The target is UvrABC system protein C from Thermotoga maritima.

Target sequence: MKEKIRKKILLAPEEPGVYIFKNKGVPIYIGKAKRLSNRLRSYLNPQTEKVFRIGEEADELETIVVMNEREAFILEANLIKKYRPKYAVRLKDTDF

Starting nanobody binder, numbered sequentially along the chain: DVQLQASGGGSVQAGGSLRLSCVASQNISSFKIMGWYRQVPGSQRERVALIYGDIPLYAGSVEGRFTISRDNAKNSIYLQMNNLKPEDSAVYYCRAQNDRNYWGQGTQVTVSS

The two are predicted to dock like this:
Amino acid sequence: MKEKIRKKILLAPEEPGVYIFKNKGVPIYIGKAKRLSNRLRSYLNPQTEKVFRIGEEADELETIVVMNEREAFILEANLIKKYRPKYAVRLKDTDF
Amino acid sequence: DVQLQASGGGSVQAGGSLRLSCVASQNISSFKIMGWYRQVPGSQRERVALIYGDIPLYAGSVEGRFTISRDNAKNSIYLQMNNLKPEDSAVYYCRAQNDRNYWGQGTQVTVSS
């Protein structure tokens, strides 16, 4: 994991939001969190191969703070549909 | 430090239109997220419209009636509000985010039936 990403994870706010791991300007994973700080710290100690590979492949991390969990869910869904990141989970139409 | 100045609020009859403007004190190309939120007294601030890069996202209650736009040359975002309803009456706030989150002062919109 690149040091600038580790630093951004350590400074992540305790707020709901969406996070975007990128490689060379391309989103490779998009996720949401009730608390960005708690979710992103799991990438510092990866428990799965998927989490490890995302952290190793990424050269950039973006965070988007939102007002609540519902807003994070809607924003995540729209960004996944647009970018179709390499590690994305398929969304079902009935999940709205 | 970034300052956001919202304007364009006012009073209008139901079915009318208003255009809100938000001018930033610096180049808005650095913000990944910009948007409009609204609040009525006693409620939480709610998202009206958001733009991530060039992708607009609208609240369901305003979709088809409101249009968010971004003009990097004027350091501004806009909210065109058409077919206004009394339920749209609120204080409207603009927002911008990079590594930090910035809010403008509110502008009052009042829609009479």

All structures and outcomes here come from computed predictions, not from measurements.

The first mutant changes Tyr52 to Phe in the binder's CDR2. Tyr52 rests against the target's Ile20, Ile64, Leu79 and Tyr83 and hydrogen bonds to its Glu62. Once this substitution is introduced, the predicted interaction weakens, and the starting design remains the parent sequence. The mutant cannot be placed reliably on the target. Phe lacks only the hydroxyl, so the bond to Glu62 probably helps position the ring.

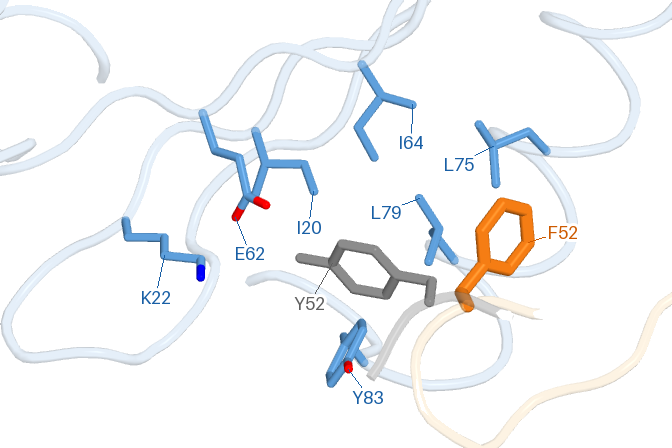
Tyr52 to Phe, with the old side chain gray, the new one orange, and target residues including Ile20, Glu62 and Ile64 blue. These views use one predicted model apiece and draw its polar contacts as dashes; the text follows the consensus of the predictions, so the two can differ.

The next mutant combines Met34 to Leu in CDR1 with Ile55 to Val in CDR2. Met34 has no stable target contact, while Ile55 touches target Lys82 and Tyr83. Computationally, this binder compares favorably with the parent sequence and replaces it. Leu34 stays off the target, Val55 keeps only Lys82, and binder Leu57 moves from target Asn78 to Leu79. The smaller Val may let CDR2 settle differently, though neither substitution is tested alone.

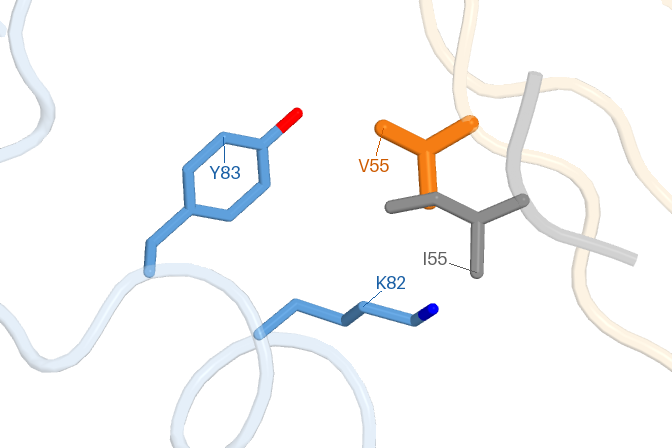
Ile55 to Val beside target Lys82 and Tyr83.

Tyr52 to Phe is now made in the new parent sequence, where the tyrosine both packs against and hydrogen bonds to target Glu62, alongside its other contacts. Predicted binding goes down sharply, and the substitution is dropped. No dependable pose emerges, which again suggests that the hydroxyl matters.

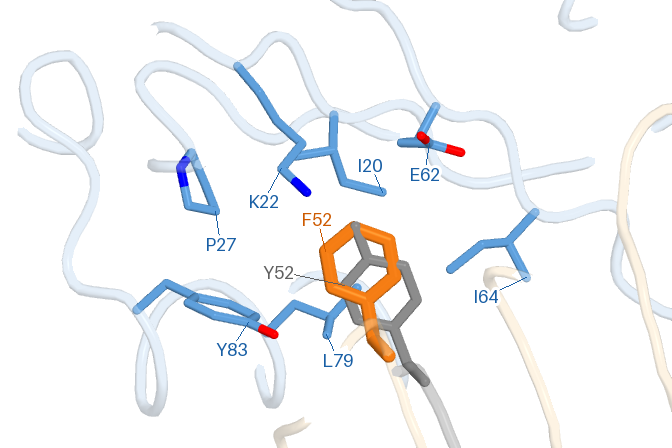
Tyr52 to Phe among target Ile20, Glu62, Ile64, Leu79 and Tyr83.

Ile33 to Val in CDR1 comes with Arg95 to Val in CDR3. Ile33 lies against target Ile64, and Arg95 hydrogen bonds to the backbone of target Val65. When introduced into this binder, the pair has essentially no effect on predicted binding, and the parent sequence stays. Val33 still reaches Ile64, Val95 makes no lasting contact, and in a shifted pose binder Tyr52 gains a hydrogen bond to target Lys22. The Arg95 bond seems dispensable, or else is compensated.

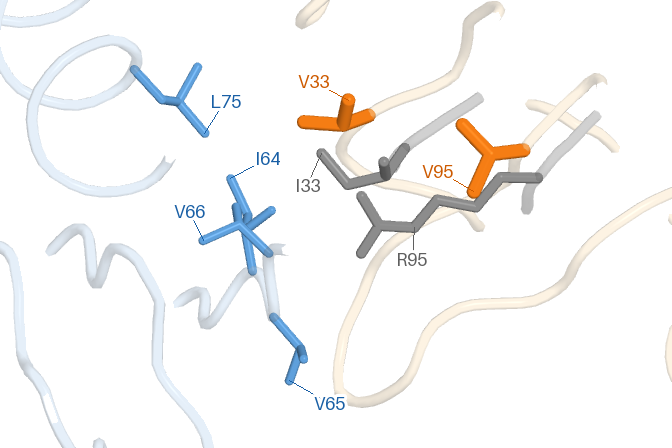
Ile33 to Val and Arg95 to Val near target Ile64, Val65 and Val66.

Val55 to Glu alters a binder residue that leans on Lys82 in a target helix. In simulations of the complex, this mutant is predicted to bind less favorably than the parent sequence, and it is set aside. Glu55 keeps the contact and adds a salt bridge to Lys82. An exposed ion pair may not repay the cost of stripping water from a carboxylate.

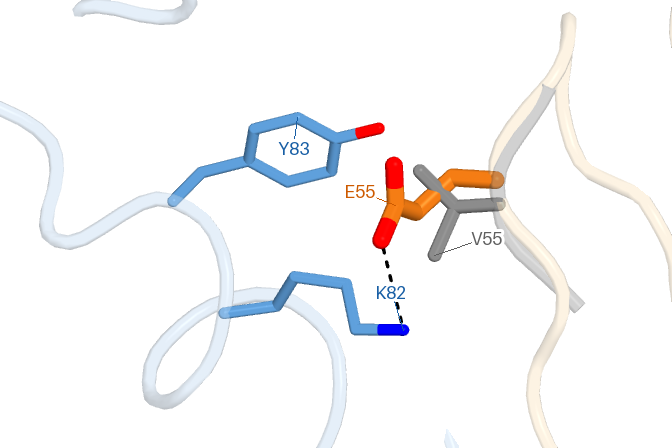
Val55 to Glu beside target Lys82 and Tyr83.

Leu50 to Ile changes a CDR2 residue that only grazes target Leu75. Once it is introduced, the modelled interaction weakens, so Leu50 stays. Ile50 does pack against Leu75, but the binder's framework Tyr37 loses its hydrogen bond to target Glu71. Branching closer to the backbone may disturb the neighboring fit.

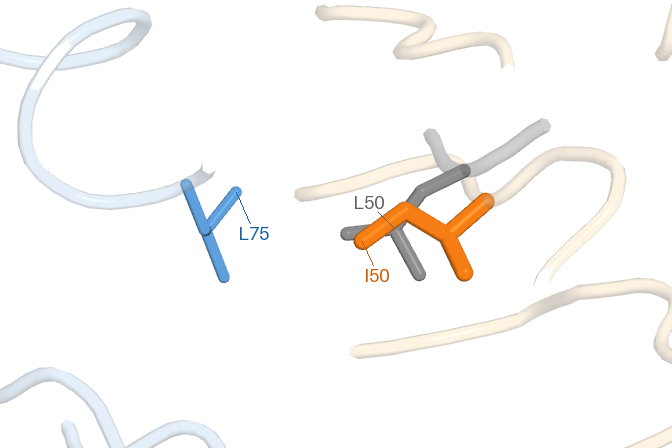
Leu50 to Ile next to target Leu75.

The next mutant carries Ser30 to Asn and Phe31 to Ile in CDR1, plus Arg100 to Ser in CDR3. None of the old residues touches the target consistently. The mutant's computed binding is more favorable than that of the parent sequence, and all three substitutions are carried forward. The new residues make no steady contact either, so the contacts do not explain the gain.

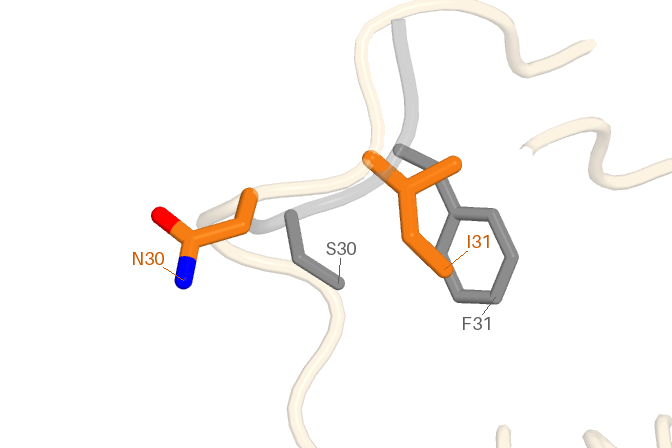
Ser30 to Asn and Phe31 to Ile, with no target residue near enough to draw.

Leu57 to Ile in CDR2 is paired with Arg95 to Asn. Leu57 sits on target Leu75 and Leu79, while Arg95 bonds to the backbone of target Val65. Predicted binding stays about level, and the parent sequence is retained. Ile57 trades Leu75 for target Asn78, Asn95 loses the backbone bond, and binder Asp99 gains a salt bridge to target Lys8. The gains and losses may cancel.

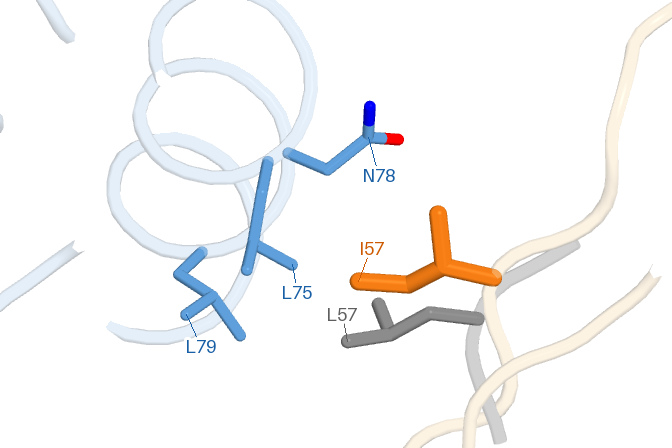
Leu57 to Ile against target Leu75, Asn78 and Leu79.

Ile33 to Trp, Tyr52 to Val and Val55 to Asp are made together. On the target, Ile33 touches Ile64, Val55 touches Lys82, and Tyr52 contacts Ile20, Glu62, Ile64 and Tyr83. In this binder, the set greatly impairs predicted binding and is discarded. Trp33 reaches Ile20 and Ile64, and Asp55 hydrogen bonds to Tyr83, but Val52 merely brushes target Leu79 and Tyr83. Losing the tyrosine is a plausible cause, though the other substitutions may contribute.

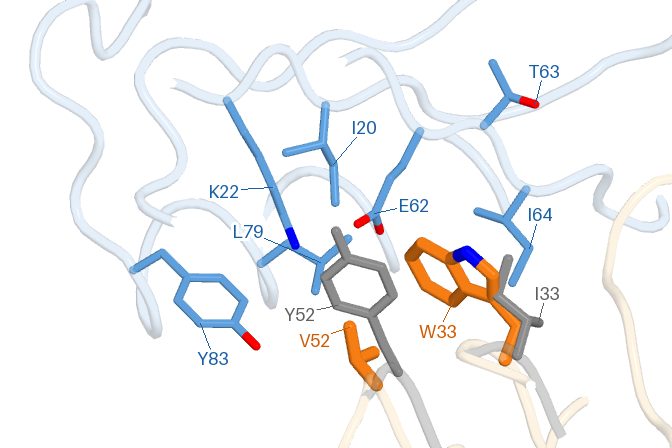
Tyr52 to Val and Ile33 to Trp near target Ile20, Glu62, Ile64 and Tyr83.

Another mutant combines Leu50 to Arg, Tyr52 to Gln and Leu57 to Tyr. Between them the leucines cover target Leu75 and Leu79, and Tyr52 spans target Ile20, Glu62, Ile64 and Tyr83. In simulations, the mutant's predicted binding is far less favorable than that of the parent sequence, which stands. Its placement is too uncertain to assign contacts. More polar side chains probably suit this largely hydrophobic patch poorly.

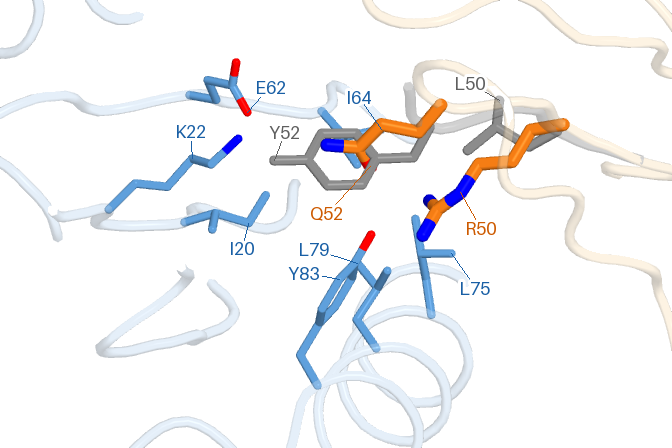
Tyr52 to Gln and Leu50 to Arg, laid onto the parent sequence's pose, near target Glu62, Ile64 and Leu75.

Ile33 to Ala shortens the binder side chain that rests on target Ile64. Once it is introduced, the computed interaction weakens, and Ile33 is kept. Ala33 has no persistent contact, the pose shifts, and binder Tyr37 leaves target Met67 and Glu71. Since Val can still reach Ile64, this position appears to need more than a methyl group.

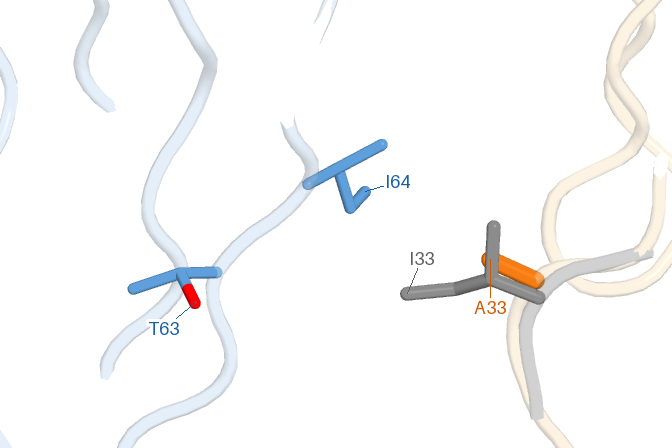
Ile33 to Ala beside target Thr63 and Ile64.

Ile33 to Gln and Tyr52 to Glu replace two binder residues that share target Ile64, with Tyr52 also bonded to target Glu62. This mutant is computed to bind much less favorably than the parent sequence and is not kept. Gln33 hydrogen bonds to Glu62 and the backbone of target Thr63, but Glu52 puts a negative charge near Glu62. The pose shifts, and binder Lys32 loses its salt bridge to that residue. Repulsion and loss of the ring likely outweigh the new bonds.

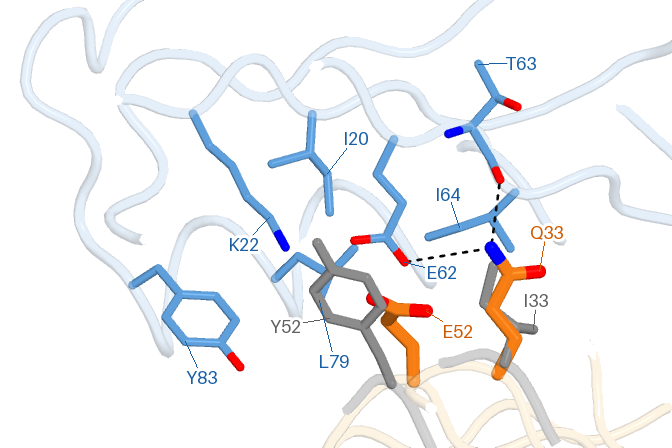
Tyr52 to Glu and Ile33 to Gln near target Glu62, Thr63, Ile64 and Leu79.

Leu50 to Ser comes with Val55 to Leu, at positions touching target Leu75 and Lys82, respectively. Predicted binding goes down steeply, leaving the parent sequence in place. Leu55 spreads over target Asn78, Leu79 and Lys82, but Ser50 loses hold of the target, and binder Lys32 gives up its salt bridges to target Glu60 and Glu62. Lost hydrophobic cover at position 50 may be responsible, though it is not isolated here.

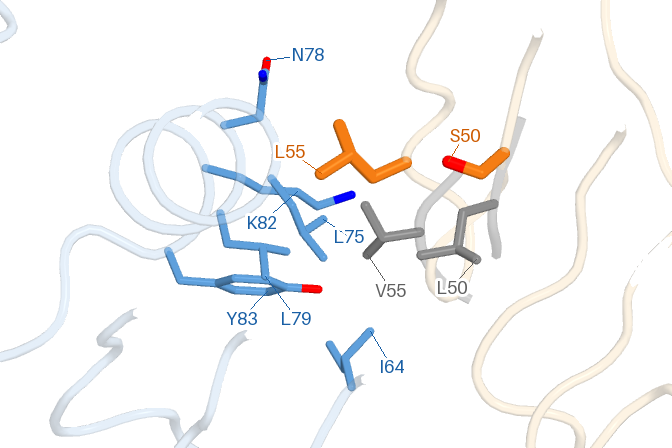
Val55 to Leu and Leu50 to Ser along target Leu75, Asn78, Leu79 and Lys82.

Val55 to Asp is combined with Gln97 to Leu in CDR3. Val55 touches target Lys82, while Gln97 lies against target Ile64 and Val65 and hydrogen bonds to the backbone of Thr63 and Val65. When introduced, the pair severely impairs modelled binding and is rejected. No reliable pose is found. Leu cannot make those side-chain hydrogen bonds, and Asp55 may share the drawback of Glu55, so either could contribute.

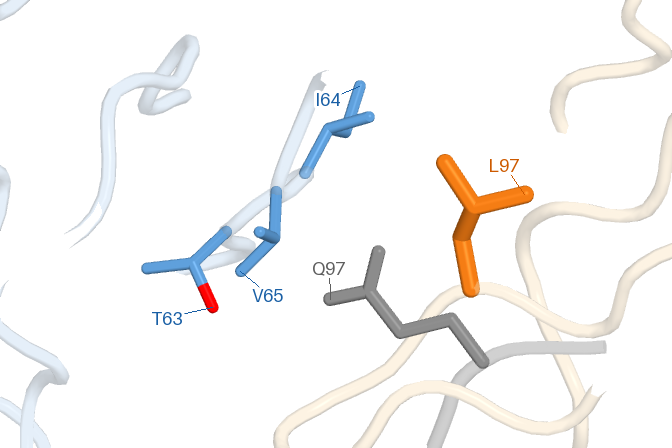
Gln97 to Leu beside target Thr63, Ile64 and Val65.

The next mutant carries Ile33 to Val, Leu57 to Ile and Gln97 to Ser. On the target, Ile33 contacts Ile64, Leu57 contacts Leu75 and Leu79, and Gln97 holds the strand from Thr63 to Val65. From simulations of the complex, this mutant is expected to bind less favorably than the parent sequence, and it is dropped. In a shifted pose, Val33 keeps Ile64, Ile57 touches only target Asn78, and Ser97 retains just the Val65 backbone bond. Val33 and Ile57 each appeared in neutral mutants, which points tentatively to Ser97.

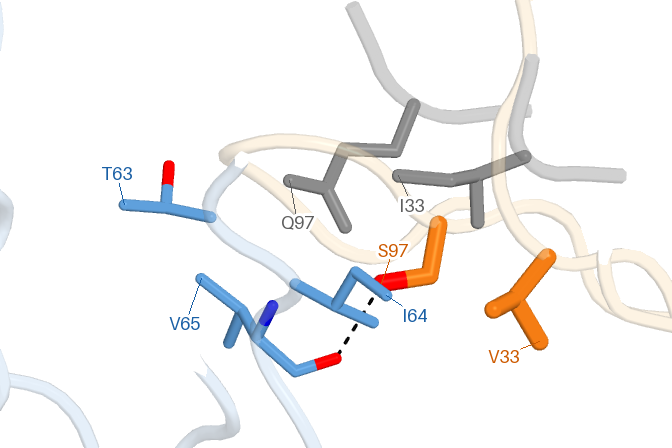
Gln97 to Ser and Ile33 to Val along target Thr63, Ile64 and Val65.

Lys32 to Asn changes a CDR1 residue that forms salt bridges with target Glu60 and Glu62 and lies near the like charge of target Lys22. Once it is introduced, the predicted interaction strengthens greatly, and this mutant becomes the parent sequence. Asn32 hydrogen bonds to Glu62, and the pose shifts. Binder Tyr52 gains target Leu79, binder Val55 gains target Asn78, and binder Asp54 pairs with target Lys82, while binder Tyr37 leaves target Met67 and Glu71. Relief of the repulsion may let CDR2 seat better against the helix.

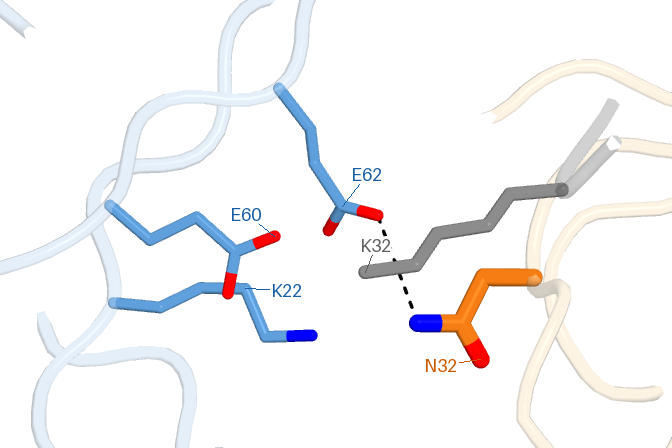
Lys32 to Asn near target Lys22, Glu60 and Glu62.

Tyr58 to Arg alters a CDR2 residue in marginal contact with target Glu71. Computationally, this binder compares unfavorably with the parent sequence, so Tyr58 stays. Arg58 also only skims Glu71, while binder Leu57 loses target Val66 and Ile74, and binder Asp99 loses its salt bridge to target Lys4. The tyrosine may act indirectly, by supporting its neighbor.

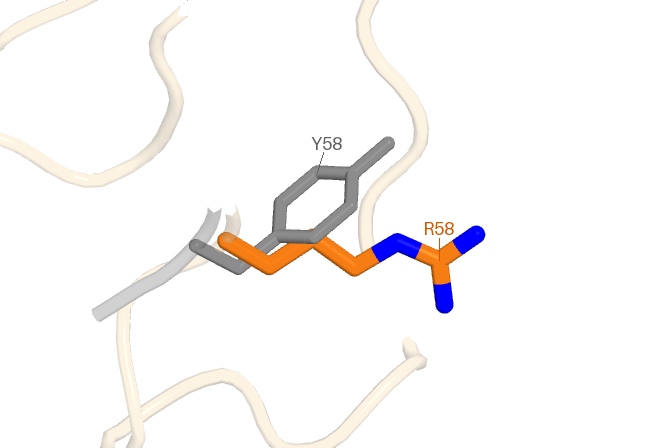
Tyr58 to Arg, with no target residue near enough to draw.

The best design overall carries Ser30 to Asn, Phe31 to Ile, Lys32 to Asn, Met34 to Leu, Ile55 to Val and Arg100 to Ser. It is predicted to bind far better than the starting design, with a confidently modelled interface.

Final sequence: DVQLQASGGGSVQAGGSLRLSCVASQNISNINILGWYRQVPGSQRERVALIYGDVPLYAGSVEGRFTISRDNAKNSIYLQMNNLKPEDSAVYYCRAQNDSNYWGQGTQVTVSS

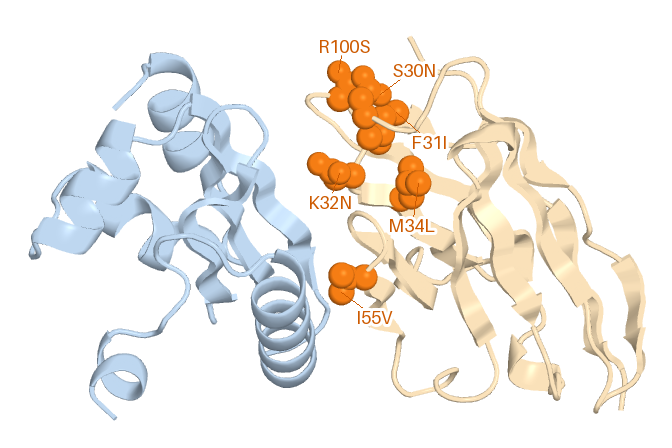
The final complex, with the target pale blue, the binder pale orange, and side chains that differ from the start as orange spheres.

The predictions favor a binder whose CDR2 covers the hydrophobic surface formed by the target's strands and adjoining helix. Binder Tyr52 is central, with its ring against target Ile20, Ile64, Leu79 and Tyr83 and a hydrogen bond to Glu62. Around it, they favor an aliphatic residue at binder position 33 long enough to reach target Ile64, Leu at 50, a compact Val at 55 by target Lys82, and Leu at 57 over target Val66, Ile74 and Leu75, with Tyr retained at 58.

At the rim, they prefer neutral Asn to Lys at binder position 32, where the target presents both Lys22 and Glu62. Binder Arg47, Asp54 and Asp99 form salt bridges with target Glu71, Lys82 and Lys4, respectively, though none is tested by substitution. Binder Arg95 appears replaceable, whereas Gln97 is more safely kept, on evidence from combined substitutions in the earlier pose. The predictions disfavor replacing Tyr52, even with Phe, trimming position 33 to Ala, putting Ile or, less certainly, polar residues at 50, and adding an acid at 55, even when it gains a salt bridge.